The target was a sensor kinase/response regulator fusion protein from Caballeronia, possibly just one domain of it: MASVLLVDDDMGWLGSLGVAIAAEGYIVRTATDGEHALSLAKAAPPDVVVTDCAMPGLNGVGLIRVMLSEPKLAHIPVILISDSRRRPSVPCACFMSKPFPVLALLRQLKVVQRRRRAGKYSVLRAVATHFLRVR

The starting design was an 81-residue minibinder: MSAEEELRAAFREVLELPFSTGRSLARSVLEKLEKLFRKIESRGGISPEDRREARRFFSRMVRLYSPFLPERERRRYRRYL

The predicted pose of the binder on its target:
């Protein structure tokens, strides 16, 4: 049973999304900021992280960067959610702008999970793509 | 198709709509499901087991989503808990 770490400072959004994700058979853990999310991920690495981009303290971009620097977390795919249509310059498995259909997020979770199980997710490809674009 | 399956299909229809807030998602889920559930309750020829399963599913959805609604709106759903 795959685990999802859901990170957002909006408690209502966390709750409502969490219910929908759990209904698909995922184990869901929630965090309201990036530092709490990082602590939970270090204690028990999730299969997928879904994080809001804008959060007080350690934000979604910062969380991704710290995860990339941690050997146990560097291979975990991250789905990044944002109120902005502008994509941040960090590697992520998927970027979704609000508003979005919850079913679209659920489909992306299935895609990301299938790629991870098949060994087709590559943090190295995401980093290489990011490095080329940022230069 | 069972009454529970009808409710699950209606829930999926809501998940196809775009949302930005948990409150608006919860509101849409419960409004859609309550409307359908009331039609199911008034339906003749439904087996007691099918009726029980549909009610159990709807009550579960009320428990899961109603906490994200304002108190005025939550009161509407208390009779299903």
């Amino acid at each position: 049973m795959a685990s999802v770490l859901l990170v957002d400072d909006d408690m209502g959004w966390l709750g409502s999304l969490g219910v929908a994700i759990a209904a698909e058979g995922y184990i869901v853990r929630t965090a309201t900021d990036g530092e709490h999310a990082l602590s939970l991920a270090k204690a028990a690495p999730p299969d997928v992280v879904v994080t809001d981009c804008a959060m007080p303290g350690l934000n979604g971009v910062g969380l991704i960067r710290v995860m990339l620097s941690e050997p146990k977390l560097a291979h975990i795919p991250v789905i990044l959610i944002s109120d902005s249509r502008r994509r941040p310059s960090v590697p992520c498995a998927c970027f979704m702008s609000k508003p979005f259909p919850v079913l679209a997020l659920l489909r992306q979770l299935k895609v990301v999970q299938r790629r991870r199980r098949a060994g087709k997710y590559s943090v190295l490809r995401a980093v290489a793509t990011h490095f080329l674009r940022v230069r | 198709m069972s009454a529970e399956e009808e409710l699950r299909a209606a829930f999926r229809e809501v998940l196809e709509l775009p949302f930005s807030t948990g409150r608006s998602l919860a509101r849409s889920v419960l409004e859609k499901l309550e409307k359908l559930f009331r039609k199911i309750e008034s339906r003749g020829g439904i087996s007691p087991e099918d009726r029980r399963e549909a009610r159990r599913f709807f009550s579960r959805m009320v428990r899961l989503y109603s906490p994200f609604l304002p108190e005025r709106e939550r009161r509407r759903y208390r009779r299903y808990l």

The site combined a target helix carrying Trp13, Gly15, Ser16 and Val19 with a hydrophobic stretch from Pro99 to Leu103. From the binder's first helix, Leu15 lay against target Val102 and Leu103 and hydrogen-bonded to both, main chain to main chain. The following loop set Pro18 and Phe19 into the site, while the second and third helices covered target Ser16 and its neighbors. All structures here, and every gain, loss or tie, were computed rather than measured. Each round began from the best design so far, the parent.

In round 1, predicted binding with Phe19Tyr and Tyr65Asp was severely impaired. Binder Phe19 had rested on target Trp13 and shared a backbone hydrogen bond with Phe100, while Tyr65, in the binder's third helix, had covered target Ser16 and Val19. The variant could not be placed reliably. Burying either a new hydroxyl or a carboxylate could have been costly.

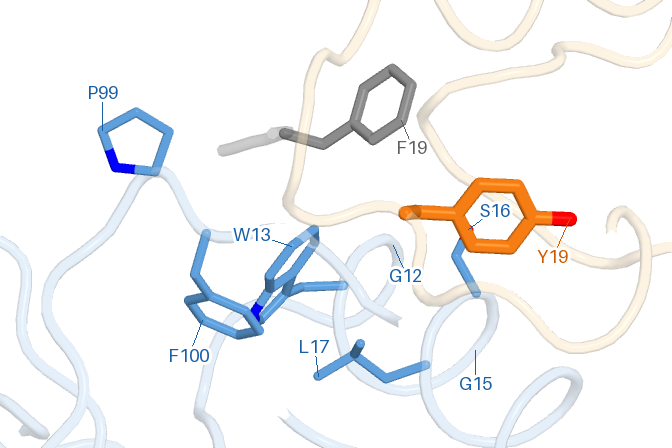
Phe19Tyr overlaid on the parent's pose near target Trp13 and Phe100, with the old side chain gray, the new one orange and target residues blue. In every panel, a dashed line is a polar contact in that particular model; the text follows the consensus of the predictions, so the two can differ.

When Leu25Phe and Tyr65Arg were introduced in round 2, modelled binding was greatly weakened. Leu25, in the binder's second helix, had fitted against target Ser16 and Val102, and no convincing complex remained. Phenylalanine may have crowded that space, or arginine may have been a poor substitute for a ring over target Val19.

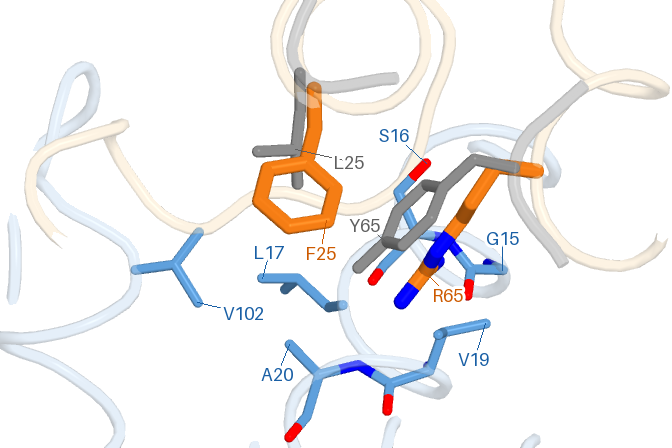
Leu25Phe and Tyr65Arg overlaid on the parent's pose, with target Ser16, Val19 and Val102.

Checked in silico in round 3, Phe19Leu with Thr21Val looked like a major downgrade. The binding mode became uncertain. Binder Thr21 had only grazed target Trp13, whereas Phe19 had packed against it, so I suspected the loss of the aromatic ring, although neither loop change was tried alone.

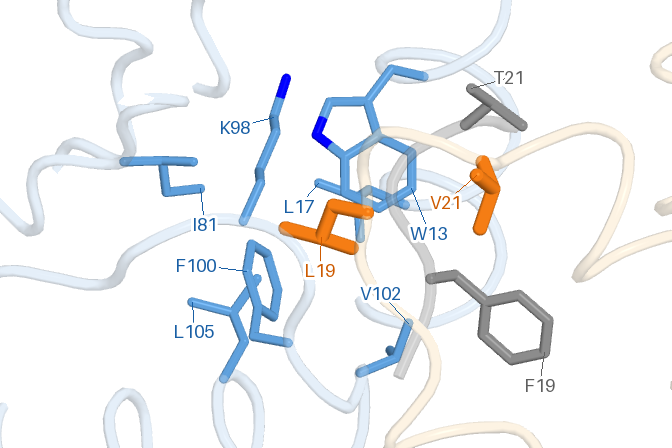
Phe19Leu and Thr21Val overlaid on the parent's pose, with target Trp13 and Phe100.

The round 4 variant, Phe19Tyr with Leu64Phe, behaved in the model as a badly compromised binder. Leu64, in the binder's third helix, had leaned on target Val19, and the new rings could not be located with confidence. Every replacement of binder Phe19 had now accompanied a large loss, suggesting a closely fitted position, but always alongside another change.

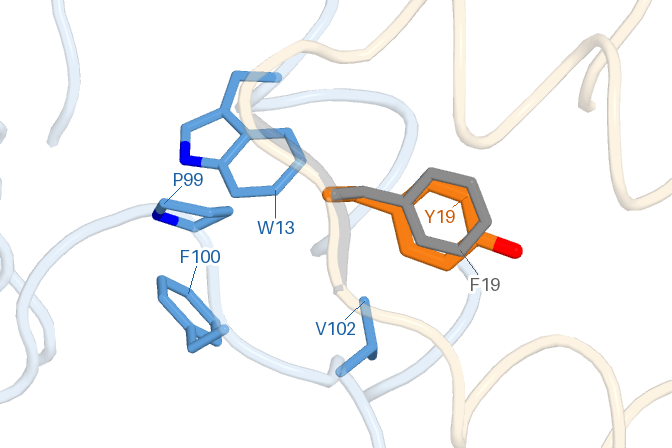
Phe19Tyr with target Trp13, Pro99, Phe100 and Val102.

Assessed in round 5, the binder with Ser20Trp and Phe68Asp was predicted to underperform the parent by far. Binder Ser20 had skimmed target Trp13, Lys98 and Pro99 from the loop, and Phe68, on the third helix, had covered target Gly15 and Ser16. No dependable pose emerged. A helical glycine leaves a flat patch that suits a ring, and aspartate would plausibly cover it poorly.

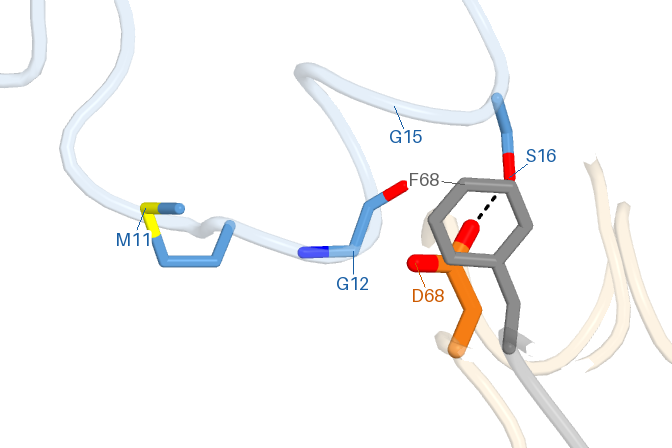
Phe68Asp with target Gly12, Gly15 and Ser16.

In round 6, computed binding under Pro18Leu and Gly22Thr was sharply impaired. Binder Pro18 had sat against target Pro99 and Phe100, and the backbone of binder Gly22, in the second helix, had hydrogen-bonded to target Ser16. With no trustworthy complex to inspect, I could only infer a loosened loop or an obstructed backbone approach.

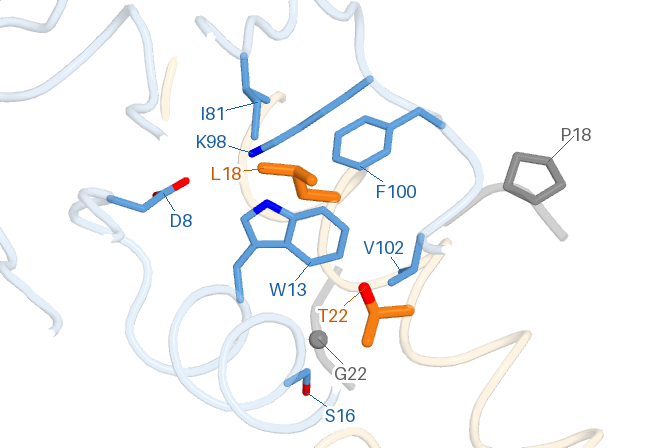
Pro18Leu and Gly22Thr overlaid on the parent's pose, with target Trp13, Ser16 and Phe100.

When Glu16Ser was introduced in round 7, predicted binding improved. The glutamate, on the binder's first helix, had lain against target Leu103, while the serine only brushed Pro101 and Leu103. Taking a charge away from this hydrophobic surface may have been worth more than the packing given up. Glu16Ser was carried forward.

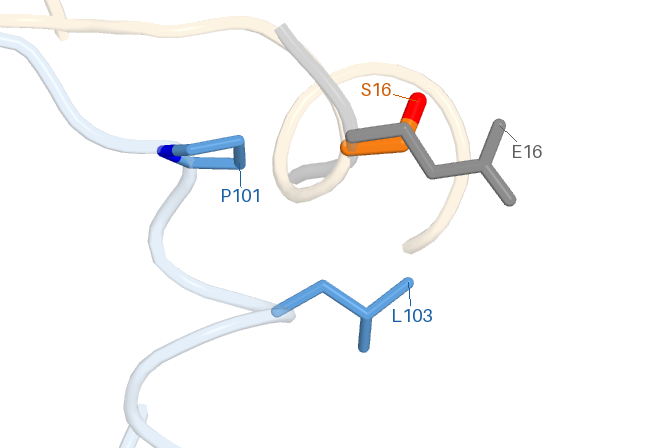
Glu16Ser with target Pro101 and Leu103.

Gly22Gln with Phe68Thr, checked computationally in round 8, looked like a steep downgrade. The parent had held target Ser16 through the Gly22 backbone and target Gly15 under the Phe68 ring, but the variant found no clear seat. Added bulk at the first position and lost coverage at the second were both plausible causes.

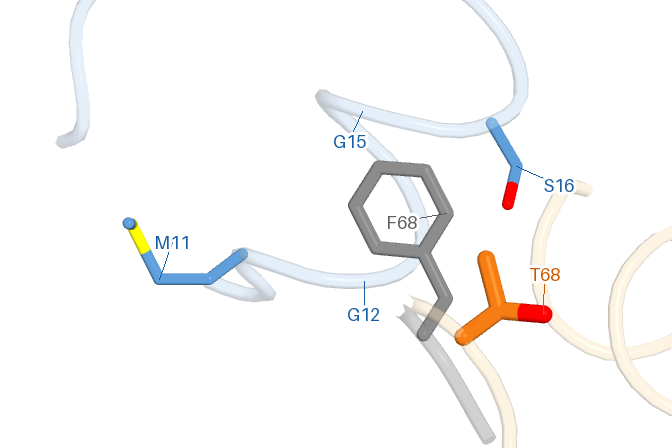
Phe68Thr overlaid on the parent's pose, with target Gly12, Gly15 and Ser16.

In round 9, the variant with Ser20Thr and Leu64Ala behaved as roughly the parent's equal in the calculations. Threonine turned a glancing contact with target Pro99 into real packing, and alanine still reached target Val19. Either both changes mattered little or they offset each other. Neither was kept.

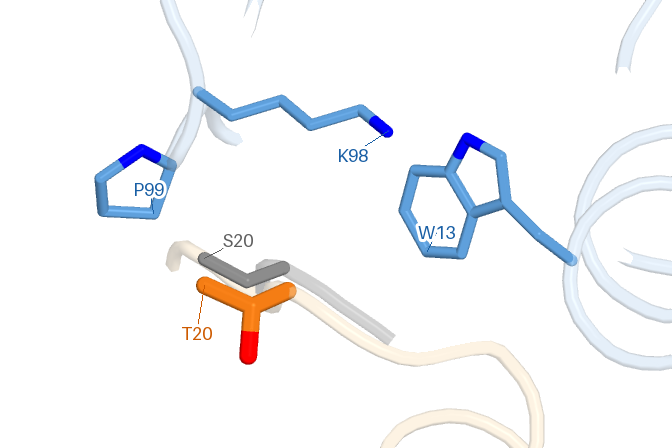
Ser20Thr with target Trp13, Lys98 and Pro99.

Assessed alone in round 10, Leu64Ile was predicted to underperform the parent. Isoleucine still met target Val19, but binder Tyr65 lost its packing there and its hydrogen bond to the target Ser16 backbone. A salt bridge from binder Arg12 to target Glu24 also disappeared. The β-branched side chain may have nudged the third helix out of position.

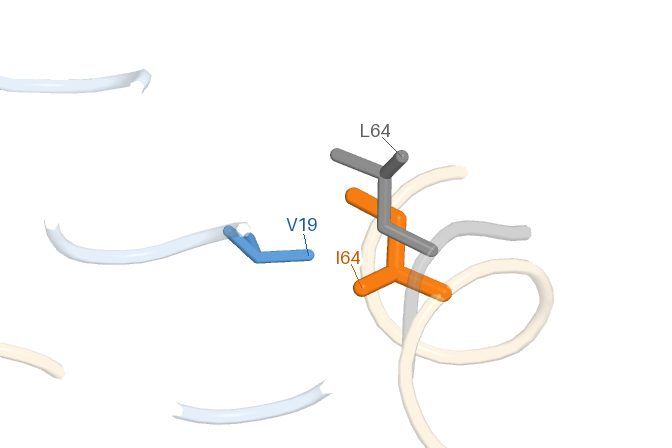
Leu64Ile with target Val19.

In round 11, predicted binding under Gly22Arg was heavily impaired. Where the glycine backbone had bonded to target Ser16, there was no longer a well-defined interface. This change isolated the position and, in line with the threonine and glutamine variants, suggested that the chains approached too closely there to admit such side chains.

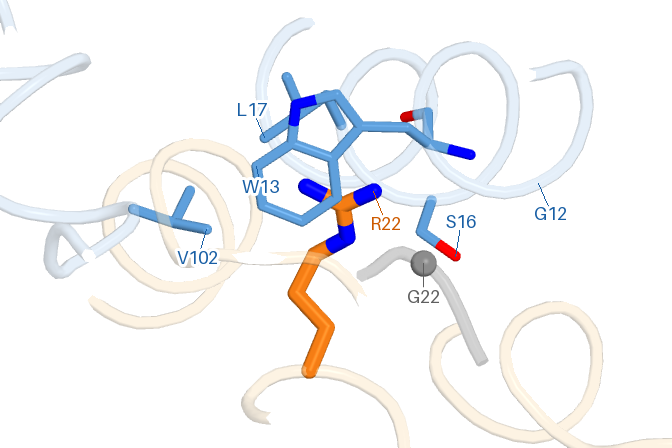
Gly22Arg overlaid on the parent's pose, with target Trp13 and Ser16.

When Ala26Gln entered the second helix in round 12, modelled binding weakened. Alanine had scarcely reached target Ser16, whereas glutamine hydrogen-bonded to it and to the target Gly12 backbone. Binder Pro18 also gained packing on target Pro101, but binder Phe19 came off target Trp13. The new bonds, which must compete with water, apparently did not repay that loss.

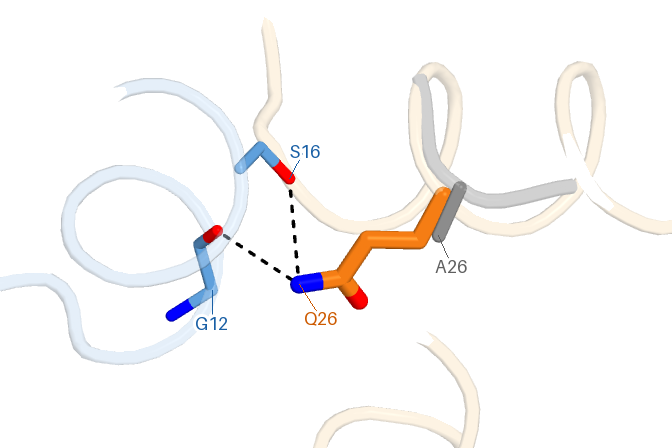
Ala26Gln with target Gly12 and Ser16.

Checked in silico in round 13, Leu25Ile with Phe68Ser looked like a downgrade. Isoleucine kept target Ser16 and Val102 and added Trp13, but serine gave up the ring's seat on target Gly15 for faint contact with Gly12 and Ser16. Binder Phe19 again left target Trp13, and binder Tyr65 lost its hydrogen bond. Reduced aromatic coverage seemed a likely cost.

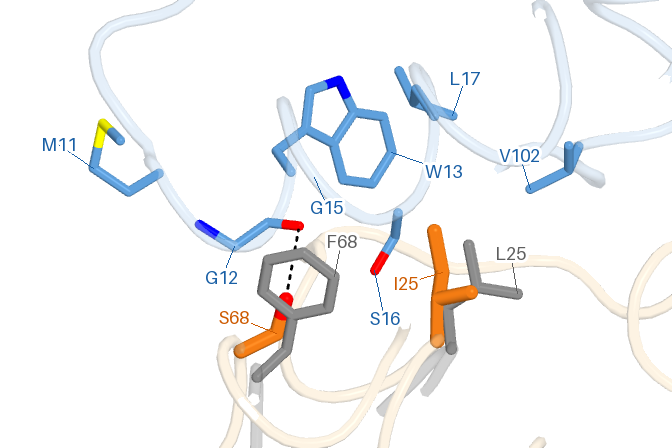
Leu25Ile and Phe68Ser with target Trp13, Gly15, Ser16 and Val102.

The round 14 variant, Phe11Tyr, behaved as an improved binder in the model. This first-helix phenylalanine had made no lasting target contact, while tyrosine lightly touched target Val19 and Ala20. Its hydroxyl may have suited the partly solvated rim, though such light contact explained little, especially as binder Tyr65 lost its bond to the target Ser16 backbone. Phe11Tyr joined Glu16Ser in the parent.

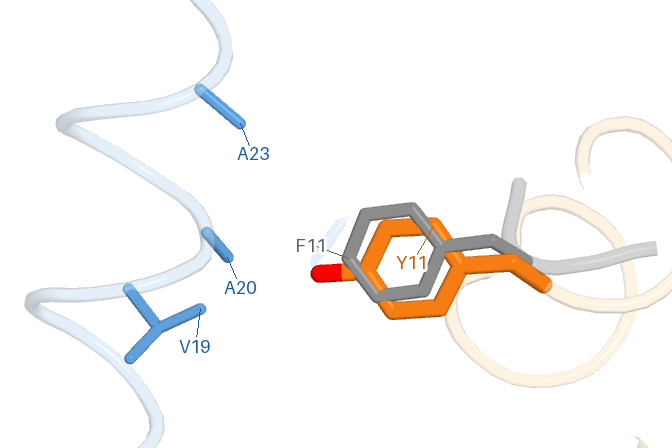
Phe11Tyr with target Val19, Ala20 and Ala23.

In round 15, computed binding under Ser20Trp and Leu64Gly was improved. Where serine had made only passing contact, tryptophan lay against target Lys98 and Pro99 and hydrogen-bonded through its backbone to target Trp13. Glycine nearly let go of target Val19. Binder Phe19 lost its packing on target Trp13 and its bond to Phe100, and binder Phe68 lost a contact with target Gly12. An indole against proline and the lysine's aliphatic stem may have compensated, though the changes were not separated. Both were kept, which made Phe68Asp the likelier culprit in round 5.

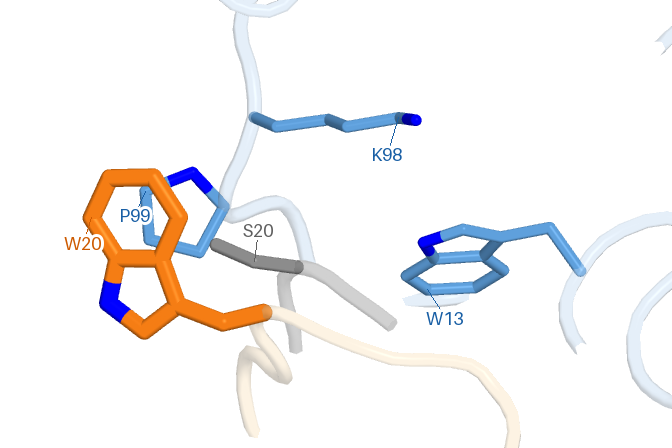
Ser20Trp with target Trp13, Lys98 and Pro99.

When Tyr11Phe and Leu25Gln were introduced in round 16, predicted binding was drastically weakened. Binder Tyr11 had been brushing target Val19, Ala20 and Ala23, with binder Leu25 against target Ser16, and the variant had no credible placement. The reversion undid an earlier gain, and glutamine probably added the cost of burying an amide.

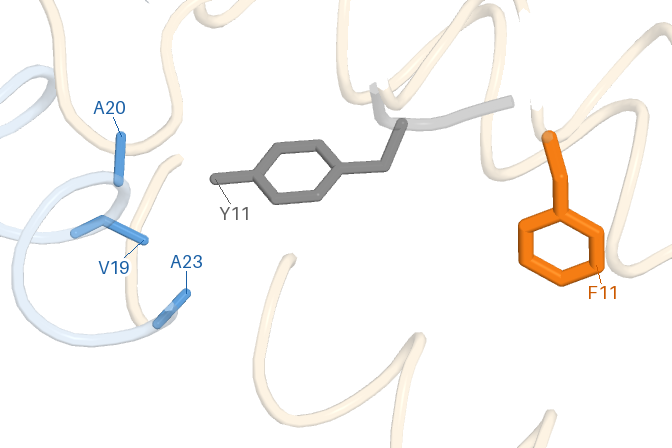
Tyr11Phe overlaid on the parent's pose, with target Val19, Ala20 and Ala23.

Pro18Ile with Thr21Asp, modelled in round 17, looked like a severe downgrade. The proline's packing on target Pro99 and Phe100 vanished, as did the threonine's slight touch on Trp13, and neither replacement held a contact. The binder shifted, and its Tyr65 left target Ser16. The loop may have needed proline's rigidity, or tolerated a charge poorly.

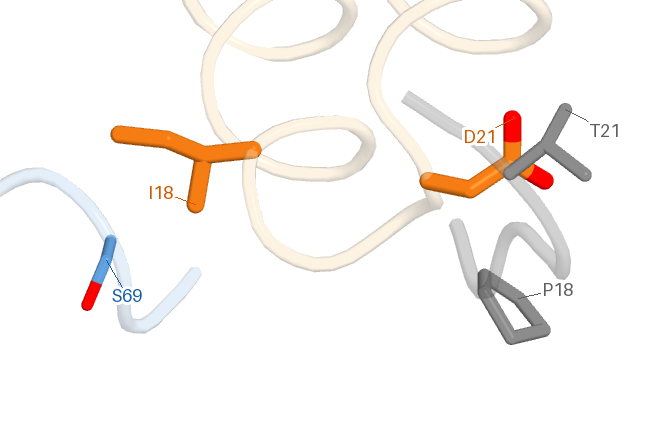
Pro18Ile and Thr21Asp with the parent overlaid on the variant's pose, beside target Ser69.

The round 18 variant, Gly64Trp with Phe68Ser, behaved computationally as a much poorer binder. Tryptophan restored packing on target Val19, while serine again left target Gly15 and only skirted Gly12 and Ser16. Bulk at binder position 64 apparently could not replace the Phe68 ring, and may have done harm itself.

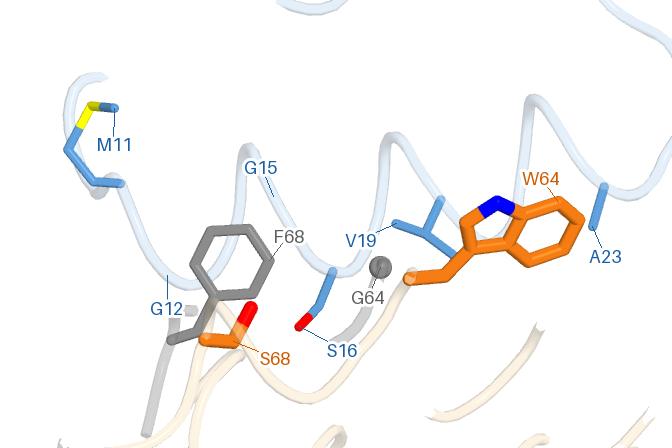
Gly64Trp and Phe68Ser with target Gly12, Gly15, Ser16 and Val19.

Assessed in round 19, the binder with Val29Ser and Leu36Val was predicted to outperform the parent. Neither second-helix position held a target contact before or after. Elsewhere, binder Arg8 gained a hydrogen bond to the target Ala23 backbone, and binder Tyr11 and Met61 settled onto target Ala20 and Ala23 respectively, while binder Pro18 left target Phe100. The effect was presumably indirect, perhaps a repacking of the helices. Both changes were kept.

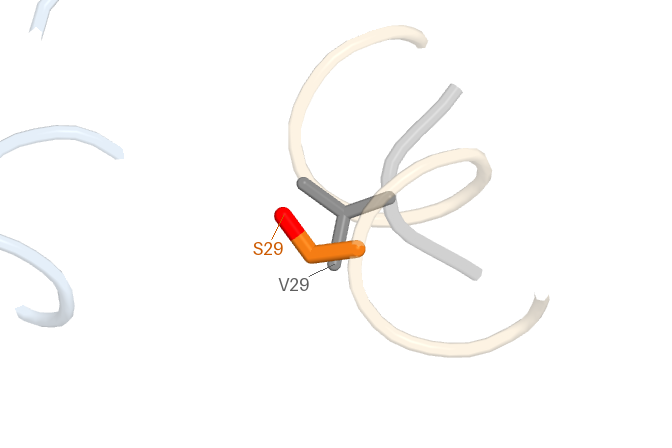
Val29Ser, with no target residue near enough to be drawn.

That design was the best overall, carrying Phe11Tyr, Glu16Ser, Ser20Trp, Val29Ser, Leu36Val and Leu64Gly, with a confidently modelled interface and predicted binding far better than at the start: MSAEEELRAAYREVLSLPFWTGRSLARSSLEKLEKVFRKIESRGGISPEDRREARRFFSRMVRGYSPFLPERERRRYRRYL

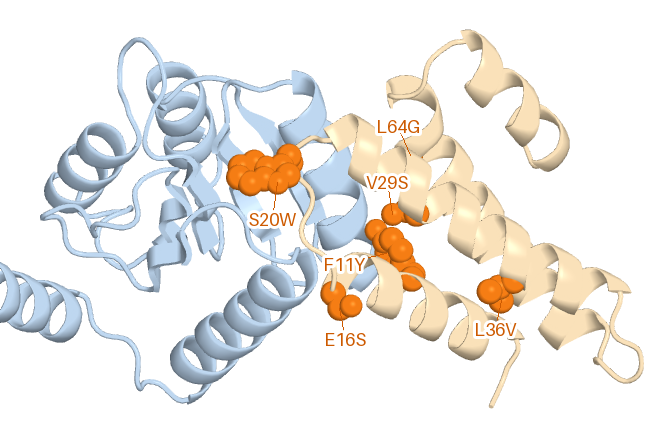
The whole final complex, with the target pale blue, the binder pale orange and side chains that differ from the start as orange spheres.

Taken together, the predictions favored a largely uncharged, aromatic face with close backbone contacts. Binder Leu15, never varied, held target Val102 and Leu103 through packing and main-chain bonds, with binder Arg12 also against Leu103. The binder's loop did best with Pro18, with Phe19 on target Trp13 (a contact present again in the final model) and with Trp20 on target Pro99. Along the target helix, the favored binder residues were glycine at 22 to approach Ser16, leucine at 25 against Trp13 and Ser16, tyrosine at 65 over Ser16 and Val19, and phenylalanine at 68 over Gly15. Binder Arg8, Tyr11 and Met61 extended the interface to target Ala20 and Ala23, while small residues served at binder positions 16 and 64.

The clearest things to avoid in the binder, each isolated by a single change, were glutamate at 16, arginine at 22, glutamine at 26 and isoleucine at 64. Less certainly, because the changes came in pairs, the predictions disfavored replacing Pro18 or Phe19 and putting polar or charged side chains in place of Leu25, Tyr65 or Phe68.